The target is an alpha/beta hydrolase from Burkholderiaceae.

Target sequence: MSADVLTLGERRVLVCPRHAIALASEADAVTLIGDAWSHEASWVAAPVEAVHPDFFRLETRVLGGIVQKFANYGIGLAIVGDIDGWLARSQALRAFVHESRRGGTVRFVANLDALAAGA

Starting minibinder: SLEEKIEHMKKAIVRVKIQMPKTKDQIAILKDAVKNNKAGTNFPQVGGSFTQDELKKLLATRIDMFKDYKTILARYEAKLAALKAELAAQ

Predicted starting complex, target first:
């Protein structure tokens, strides 16, 4: 596995590589959670490029299933990068992203530095 | 180094093996609680007291978690074996 582990603030974060889809299903979530545990990471950061497009299409329910897996294990999930194209196409996604700012296990950030700041 | 990766993987395997019997015990507690309608009873082993619907969800979640632990453990053991083989080939 070519994932990197970084310390961002007081968080250990498993960072997915950009060159392949790492997150498309609940099974992928379990794989990433296991990888996070083996590296003693409490967060997984997935660049938008590593996330299957169905994640951002709420009608597929892919997002909900993945987020629930991370919540079950208390591992944070950060989606890193520009999602404005998806936000423009979906009011439901905009609402979800807005509500995610109030807490929970999933965050949407522009870059990894924002995760260190807690944003 | 390969030796460090092997040691980290052994520790990860131990941690999962510790969690699996705890999760199995929680499943047994939750199965009984669901079967016998023990809503409102405090179950410290699963973090408090819950409605009947919440107990059913907790049970389903713990069963899924036990399945996930088995999958993760199998992957860890395969990775450990591969690392050991890589070290032996040096």
């Amino acid at each position: 596995m070519s994932a990197d582990v970084l310390t961002l603030g007081e968080r250990r974060v498993l960072v997915c590589p950009r060159h392949a889809i790492a997150l498309a299903s609940e099974a992928d979530a379990v794989t990433l959670i296991g990888d996070a545990w083996s590296h003693e990471a409490s967060w997984v950061a997935a660049p938008v490029e590593a996330v299957h497009p169905d994640f951002f299409r709420l009608e597929t329910r892919v997002l909900g299933g993945i987020v629930q897996k991370f919540a079950n294990y208390g591992i944070g999930l950060a989606i890193v990068g520009d999602i404005d194209g998806w936000l423009a196409r979906s009011q439901a996604l905009r609402a979800f992203v807005h509500e995610s700012r109030r807490g929970g296990t999933v965050r949407f950030v522009a870059n990894l530095d924002a995760l260190a700041a807690g944003a | 180094s390969l030796e460090e990766k092997i040691e980290h993987m052994k520790k990860a395997i131990v941690r999962v093996k510790i969690q699996m019997p705890k999760t199995k015990d929680q499943i047994a507690i939750l199965k009984d609680a669901v079967k016998n309608n023990k809503a409102g009873t405090n179950f410290p082993q699963v973090g408090g007291s819950f409605t009947q619907d919440e107990l059913k969800k907790l049970l389903a979640t713990r069963i899924d978690m036990f399945k996930d632990y088995k999958t993760i453990l199998a992957r860890y053991e395969a990775k450990l074996a591969a690392l050991k083989a890589e070290l032996a080939a040096q």

All structures here were generated by a model, and their effects on binding were predicted rather than measured.

## Variant 1: arginine at 19

With p.Gln19Arg, computed binding went up sharply. Gln19, on the binder's first helix, had made no consistent contact with the target, whereas arginine rested against target Trp37. Its longer reach and flat, positively charged tip probably suited the aromatic ring. This became the best design so far.

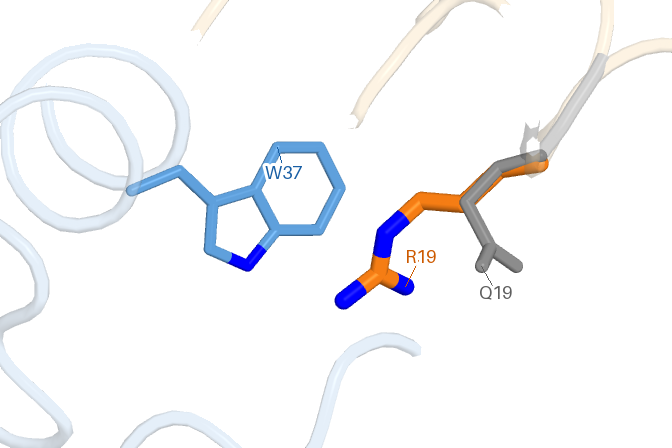
The p.Gln19Arg change beside target Trp37, with the old side chain in gray, the new one in orange and the target residue in blue. These views use one predicted model apiece and draw its polar contacts as dashes; the text follows the consensus of the predictions, so the two can differ.

## Variant 2: positions 15, 68 and 76

Combining p.Arg15Glu, p.Asp68Pro and p.Tyr76Arg was computed to be highly unfavorable, and the changes were dropped. Binder Arg15 had hydrogen-bonded to the target backbone at Trp37, Asp68 had paired with target Lys69, and Tyr76 had bonded to the target backbone at Gly34 and Ser38. The variant could not be placed reliably. Charge reversal, a helix-breaking proline or the lost ring could each have contributed.

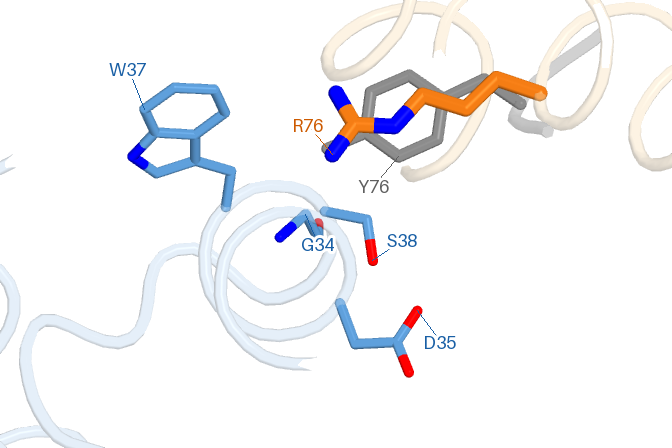
The p.Tyr76Arg change, overlaid on the earlier pose, with target Gly34, Asp35, Trp37 and Ser38.

## Variant 3: glutamate at 69

On its own, p.Tyr69Glu came out far behind in the prediction and was not kept. Tyr69, on the binder's second helix, had nestled against target Trp37 and Tyr73. With glutamate, no dependable binding arrangement emerged, suggesting that this version of the binder relied on those aromatic contacts.

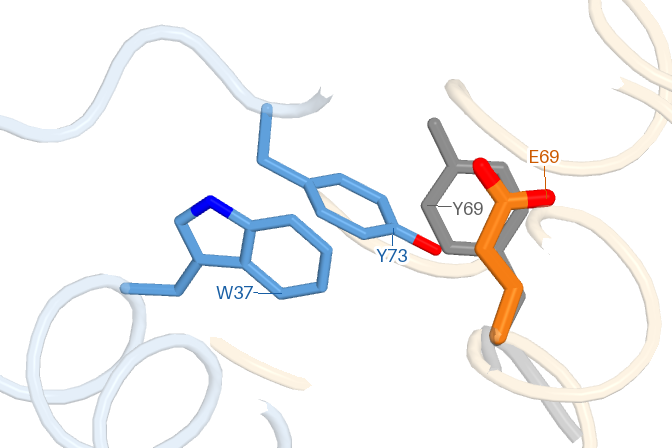
The p.Tyr69Glu change near target Trp37 and Tyr73.

## Variant 4: threonine at 72

The modelled interaction got much weaker with p.Ile72Thr, so isoleucine stayed. From the binder's second helix, Ile72 had covered a nonpolar patch formed by target Val30, Gly34 and Trp37. Threonine is smaller and more polar and probably filled that space poorly, though the variant's placement was too uncertain to tell.

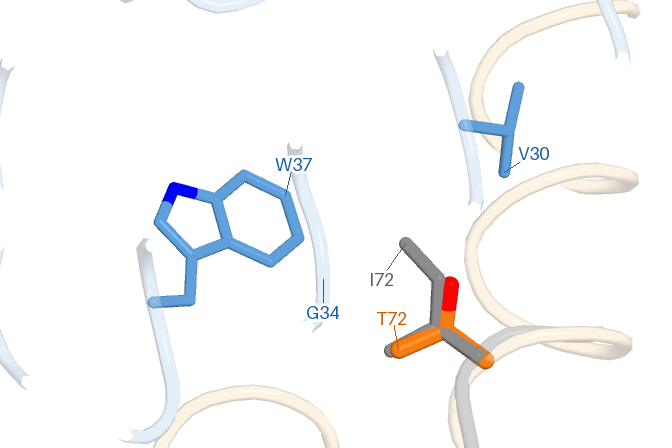
The p.Ile72Thr change, superimposed on the earlier pose, with target Val30, Gly34 and Trp37.

## Variant 5: phenylalanine at 19

The p.Arg19Phe variant was expected to be a much weaker binder, and Arg19 remained. Phenylalanine did not maintain arginine's contact with target Trp37, and binder Tyr76 lost its hydrogen bond to the backbone of target Ser38. An aromatic ring alone apparently could not stand in for arginine's reach or charge.

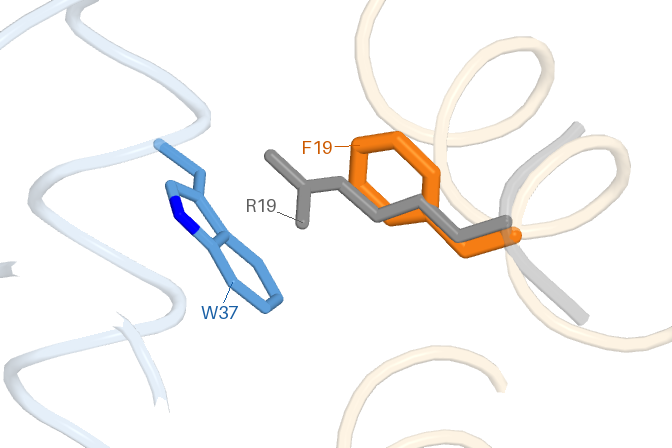
The p.Arg19Phe change with target Trp37.

## Variant 6: lysines at 15, 64 and 75

Together, p.Arg15Lys, p.Asp64Lys and p.Arg75Lys sent computed binding down steeply and were set aside. Binder Arg15 had touched target Trp37 and Glu40, while Asp64 and Arg75 had formed salt bridges with target Lys69 and Asp35, respectively. The new complex was too uncertain to interpret. Repulsion between binder Lys64 and target Lys69 was plausible, but could not be separated from the other changes.

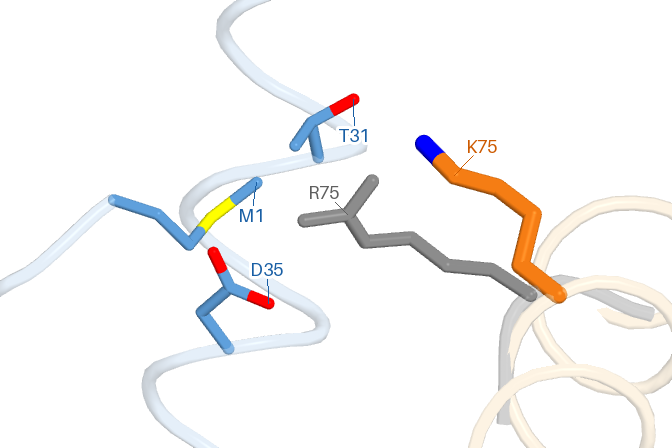
The p.Arg75Lys change, laid over the earlier pose, with target Met1, Thr31 and Asp35.

## Variant 7: positions 15, 64 and 68

A variant carrying p.Arg15Lys, p.Asp64Arg and p.Asp68Gly came out far behind in the prediction and went no further. Binder Asp64 and Asp68 had both offered negative charge to target Lys69, and Asp68 had also hydrogen-bonded to target Tyr73. No convincing docked structure remained. Losing those acids may have mattered, as might loosening the helix with glycine or replacing binder Arg15.

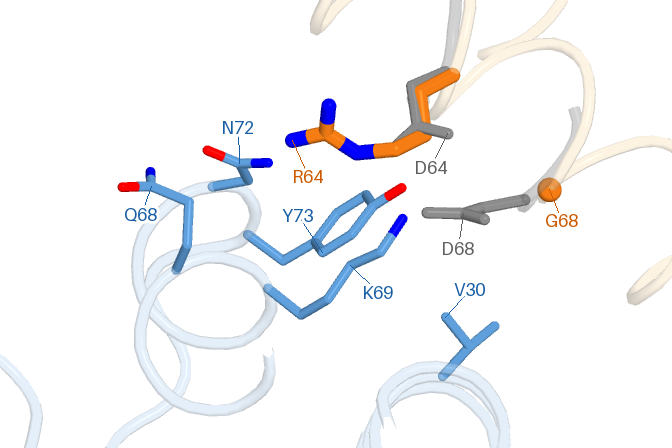
The p.Asp68Gly and p.Asp64Arg changes, overlaid on the earlier pose, with target Val30, Gln68, Lys69, Asn72 and Tyr73.

## Variant 8: positions 4, 19 and 42

With p.Glu4Asp, p.Arg19Gln and p.Asn42Tyr, the modelled interaction got weaker, and none was retained. Binder positions 4, in the first helix, and 42, in a loop, had no lasting target contact before or after. Restoring Gln19 removed that position's contact with target Trp37. Binder Arg15 regained a salt bridge to target Glu40, while Tyr76 lost its bond to target Ser38. Given variant 1, losing Arg19 was the likeliest cause.

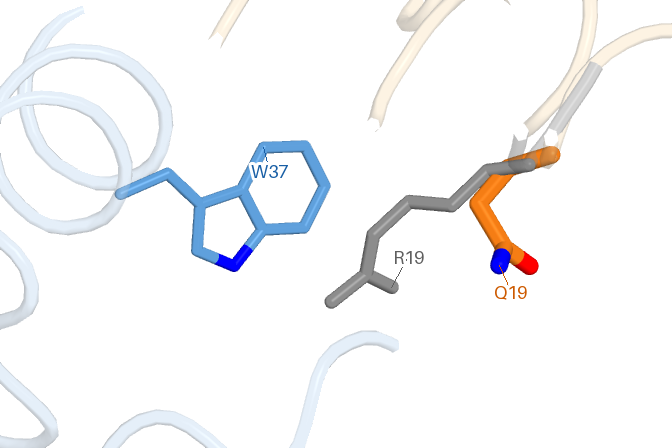
The p.Arg19Gln change with target Trp37.

## Variant 9: isoleucine at 15

The single change p.Arg15Ile was computed to be strongly unfavorable and was discarded. From the binder's first helix, Arg15 had reached the backbone of target Trp37 and lain against Glu40. Isoleucine left the binder's position unresolved, perhaps because its short, branched side chain offers neither a hydrogen bond nor a positive charge.

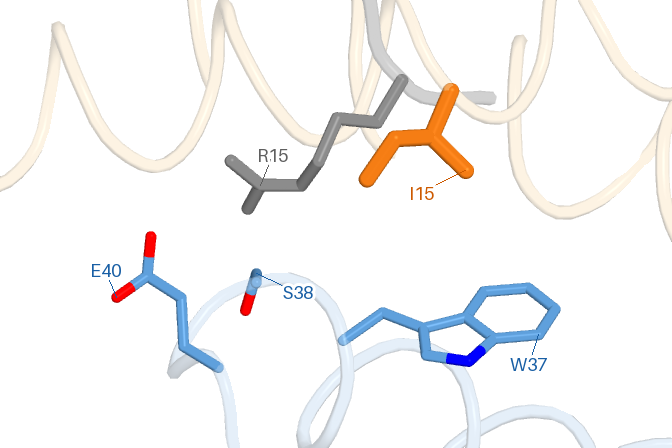
The p.Arg15Ile change near target Trp37, Ser38 and Glu40.

## Variant 10: leucine at 65

Computed binding went down a long way with p.Met65Leu, so methionine stayed. Met65, on the binder's second helix, had leaned on target Tyr73, and the leucine version gave no trustworthy complex. Since both residues are hydrophobic, shape was the likely difference: slender, flexible methionine may fit against the ring where branched leucine cannot.

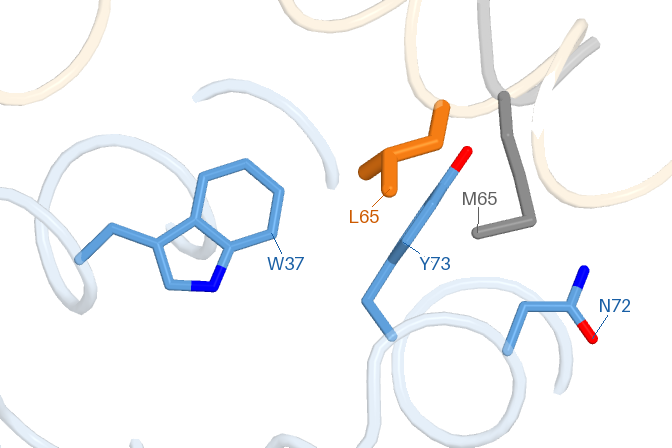
The p.Met65Leu change with target Trp37, Asn72 and Tyr73.

## Variant 11: valine at 21

The p.Pro21Val variant was expected to be a stronger binder and became the best design so far. Neither residue consistently touched the target, and binder Arg15 even lost its hydrogen bond to target Trp37, so the contacts did not explain the gain. Removing a proline may have steadied the binder's first helix, since proline cannot donate the backbone hydrogen bond that helices use.

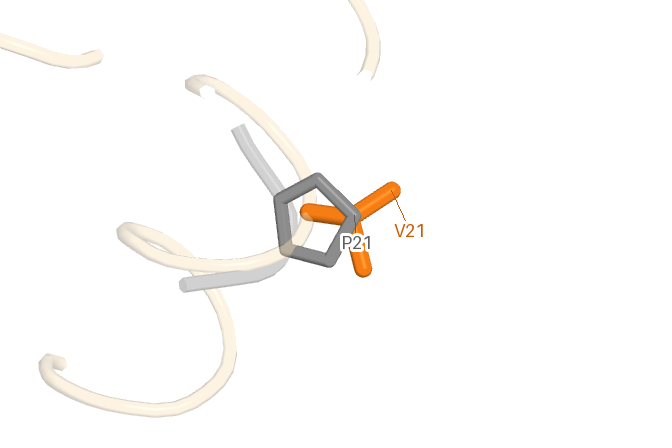
The p.Pro21Val change, with no target residue near enough to draw.

## Variant 12: methionine at 19

After p.Arg19Met, the modelled interaction got weaker, and arginine was kept. Methionine is long and flexible, but it did not hold the contact that binder Arg19 had made with target Trp37. Alongside glutamine and phenylalanine, this pointed to arginine's extended, charged tip as the useful feature.

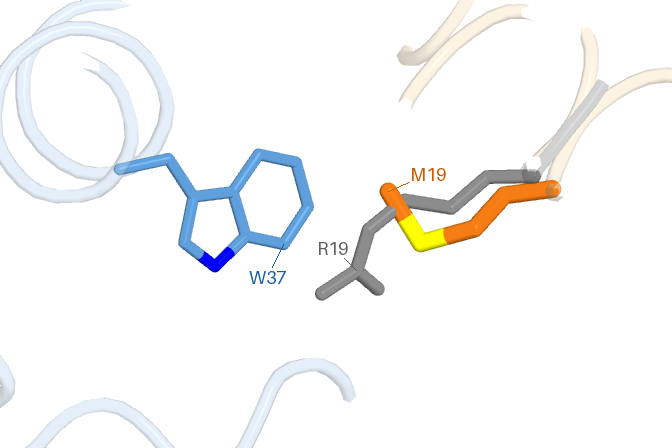
The p.Arg19Met change with target Trp37.

## Variant 13: positions 59, 69 and 71

The combination of p.Leu59His, p.Tyr69Glu and p.Thr71Val came out ahead in the prediction, and all three entered the best design so far. On the binder's second helix, positions 59 and 71 made no regular target contact in either form. Glu69 still lay against target Trp37 but gave up tyrosine's contact with Tyr73. Binder Met65 gained a contact with target Asn72 and a backbone hydrogen bond to Tyr73. Binder Arg15 settled against target Glu40, while Arg75 lost its salt bridge to target Asp35.

The same glutamate had been very unfavorable in variant 3. The binder's Val21, His59 or Val71 may have helped accommodate it, but no single change could be credited.

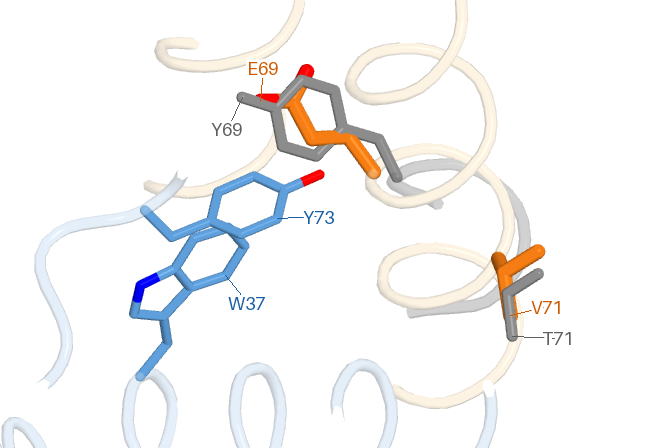
The p.Tyr69Glu and p.Thr71Val changes with target Trp37 and Tyr73.

## Variant 14: positions 61, 72 and 75

Computed binding went down with p.Thr61Ser, p.Ile72Gly and p.Arg75Ser, which were not carried forward. The binder sat differently on the target. Its Ile72 had covered target Val30, Gly34 and Trp37, and Arg75 had met target Thr31, but their replacements only grazed target Ala27. Binder position 61 went from brushing target Asn72 to brushing Trp37 and Tyr73. The smaller side chains probably lacked the bulk to anchor the second helix.

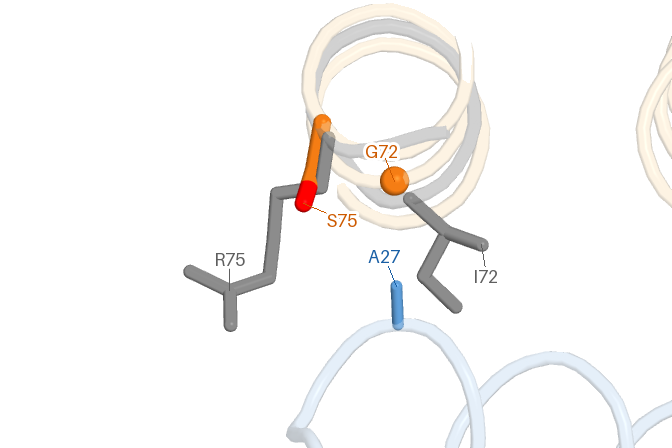
The p.Ile72Gly and p.Arg75Ser changes near target Ala27, with the old binder overlaid on the new pose.

## Variant 15: proline at 68

Tried alone, p.Asp68Pro was computed to be very unfavorable and was dropped. Binder Asp68 had fitted against target Val30, Lys69 and Tyr73, with a salt bridge to the lysine and a hydrogen bond to the tyrosine. Proline cannot supply those side-chain bonds and may also have distorted the helix. No reliable complex was found.

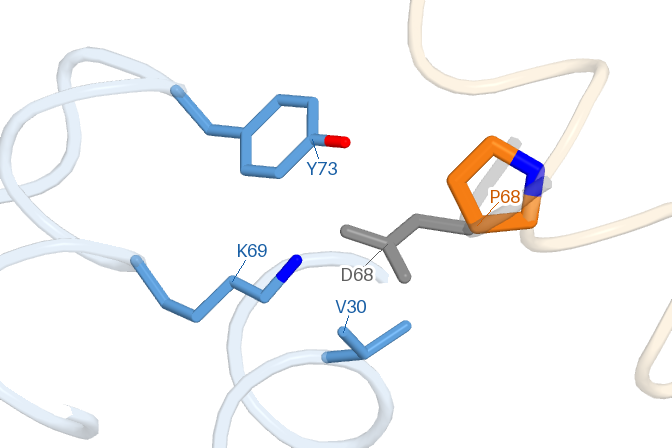
The p.Asp68Pro change with target Val30, Lys69 and Tyr73.

## Variant 16: glutamate at 68

The p.Asp68Glu variant was expected to be a far weaker binder, leaving aspartate in place. Glutamate preserved the negative charge, yet the binder had no well-defined position on the target. Its extra carbon may have spoiled the spacing needed to engage target Lys69 and Tyr73 together.

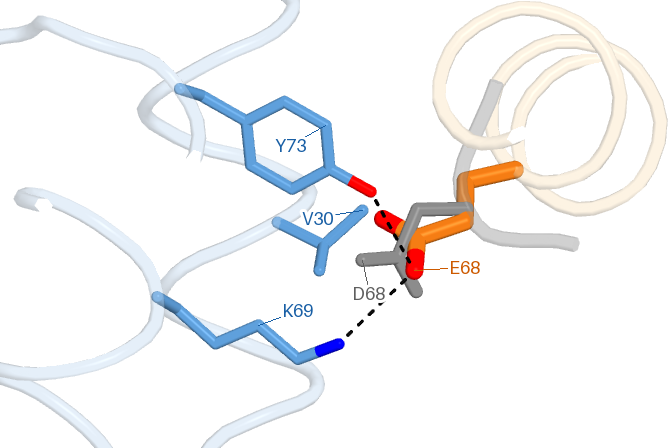
The p.Asp68Glu change beside target Val30, Lys69 and Tyr73.

## Variant 17: positions 19, 76 and 79

With p.Arg19Trp, p.Tyr76Val and p.Lys79Asn, the modelled interaction got much weaker, and the set was discarded. Binder Trp19 touched target Trp37, as arginine had, and also Tyr73. However, binder Val76 only skimmed target Gly34 and Ser38, without tyrosine's hydrogen bonds. Binder Asn79 lost lysine's salt bridge to target Asp35, although Arg75 regained one. Losing Tyr76 plausibly contributed, but its effect was not isolated.

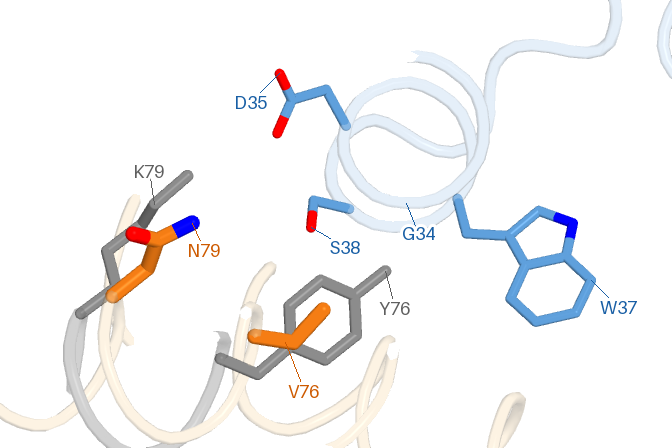
The p.Tyr76Val and p.Lys79Asn changes with target Gly34, Asp35, Trp37 and Ser38.

## Variant 18: lysine at 15

The change p.Arg15Lys left computed binding about level and was not adopted. Lysine formed a salt bridge with target Glu40, where arginine had simply rested against it. Binder Glu69 gained a hydrogen bond to target Tyr73, while Val16 lost contact with target Trp37 and Asp64 lost its bridge to target Lys69. These shifts may have cancelled out. The result hinted that the other changes drove the losses in variants 6 and 7, though those began from a different design.

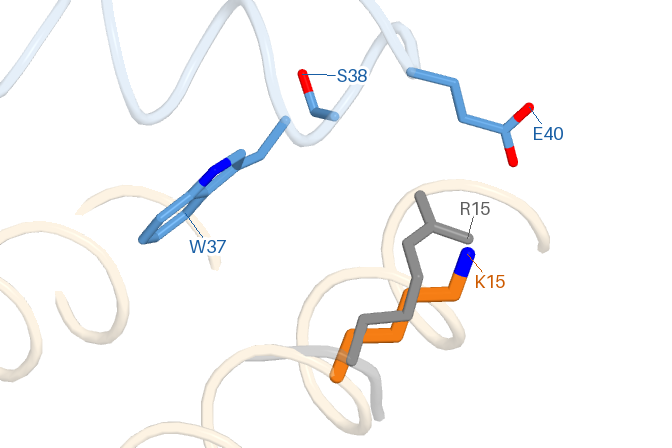
The p.Arg15Lys change near target Trp37, Ser38 and Glu40.

## The overall best design

Variant 13 was the best overall and came out far ahead of the start in the prediction. It carried p.Gln19Arg, p.Pro21Val, p.Leu59His, p.Tyr69Glu and p.Thr71Val, and its interface was modelled with confidence.

Final sequence: SLEEKIEHMKKAIVRVKIRMVKTKDQIAILKDAVKNNKAGTNFPQVGGSFTQDELKKLHATRIDMFKDEKVILARYEAKLAALKAELAAQ

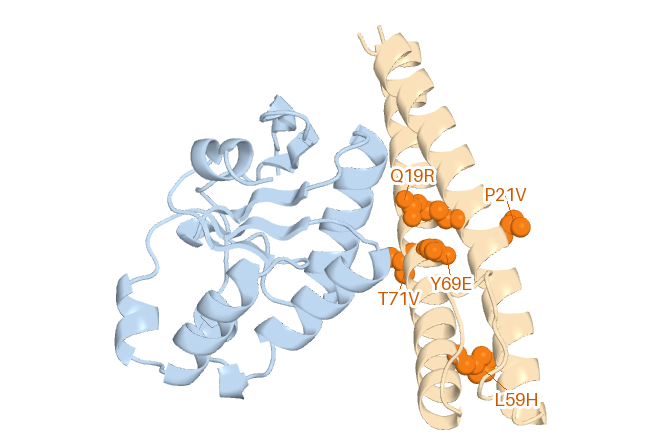
The whole final complex, with the target in pale blue, the binder in pale orange and side chains that differ from the start as orange spheres.

## What this target wants

The predictions favored two binder helices covering target Trp37 and Tyr73, with complementary charges around them. On the first helix, they preferred arginine at 19 against target Trp37, a long, positive side chain at 15 near target Glu40, and valine over proline at 21.

On the second helix, they favored flexible Met65 against target Tyr73, short, acidic Asp68 beside target Lys69 and Tyr73, and bulky, hydrophobic Ile72 over target Val30, Gly34 and Trp37. The best design also kept Tyr76 bonded to the target backbone, Asp64 paired with target Lys69, and Arg75 and Lys79 near target Thr31 and Asp35, though these were only changed in combinations.

The predictions argued against uncharged replacements at binder positions 15 and 19, smaller residues at 72, and proline at 68. Even conservative swaps, leucine at 65 and glutamate at 68, were computed to be very costly. Binder position 69 depended on context, with glutamate accepted only alongside other changes.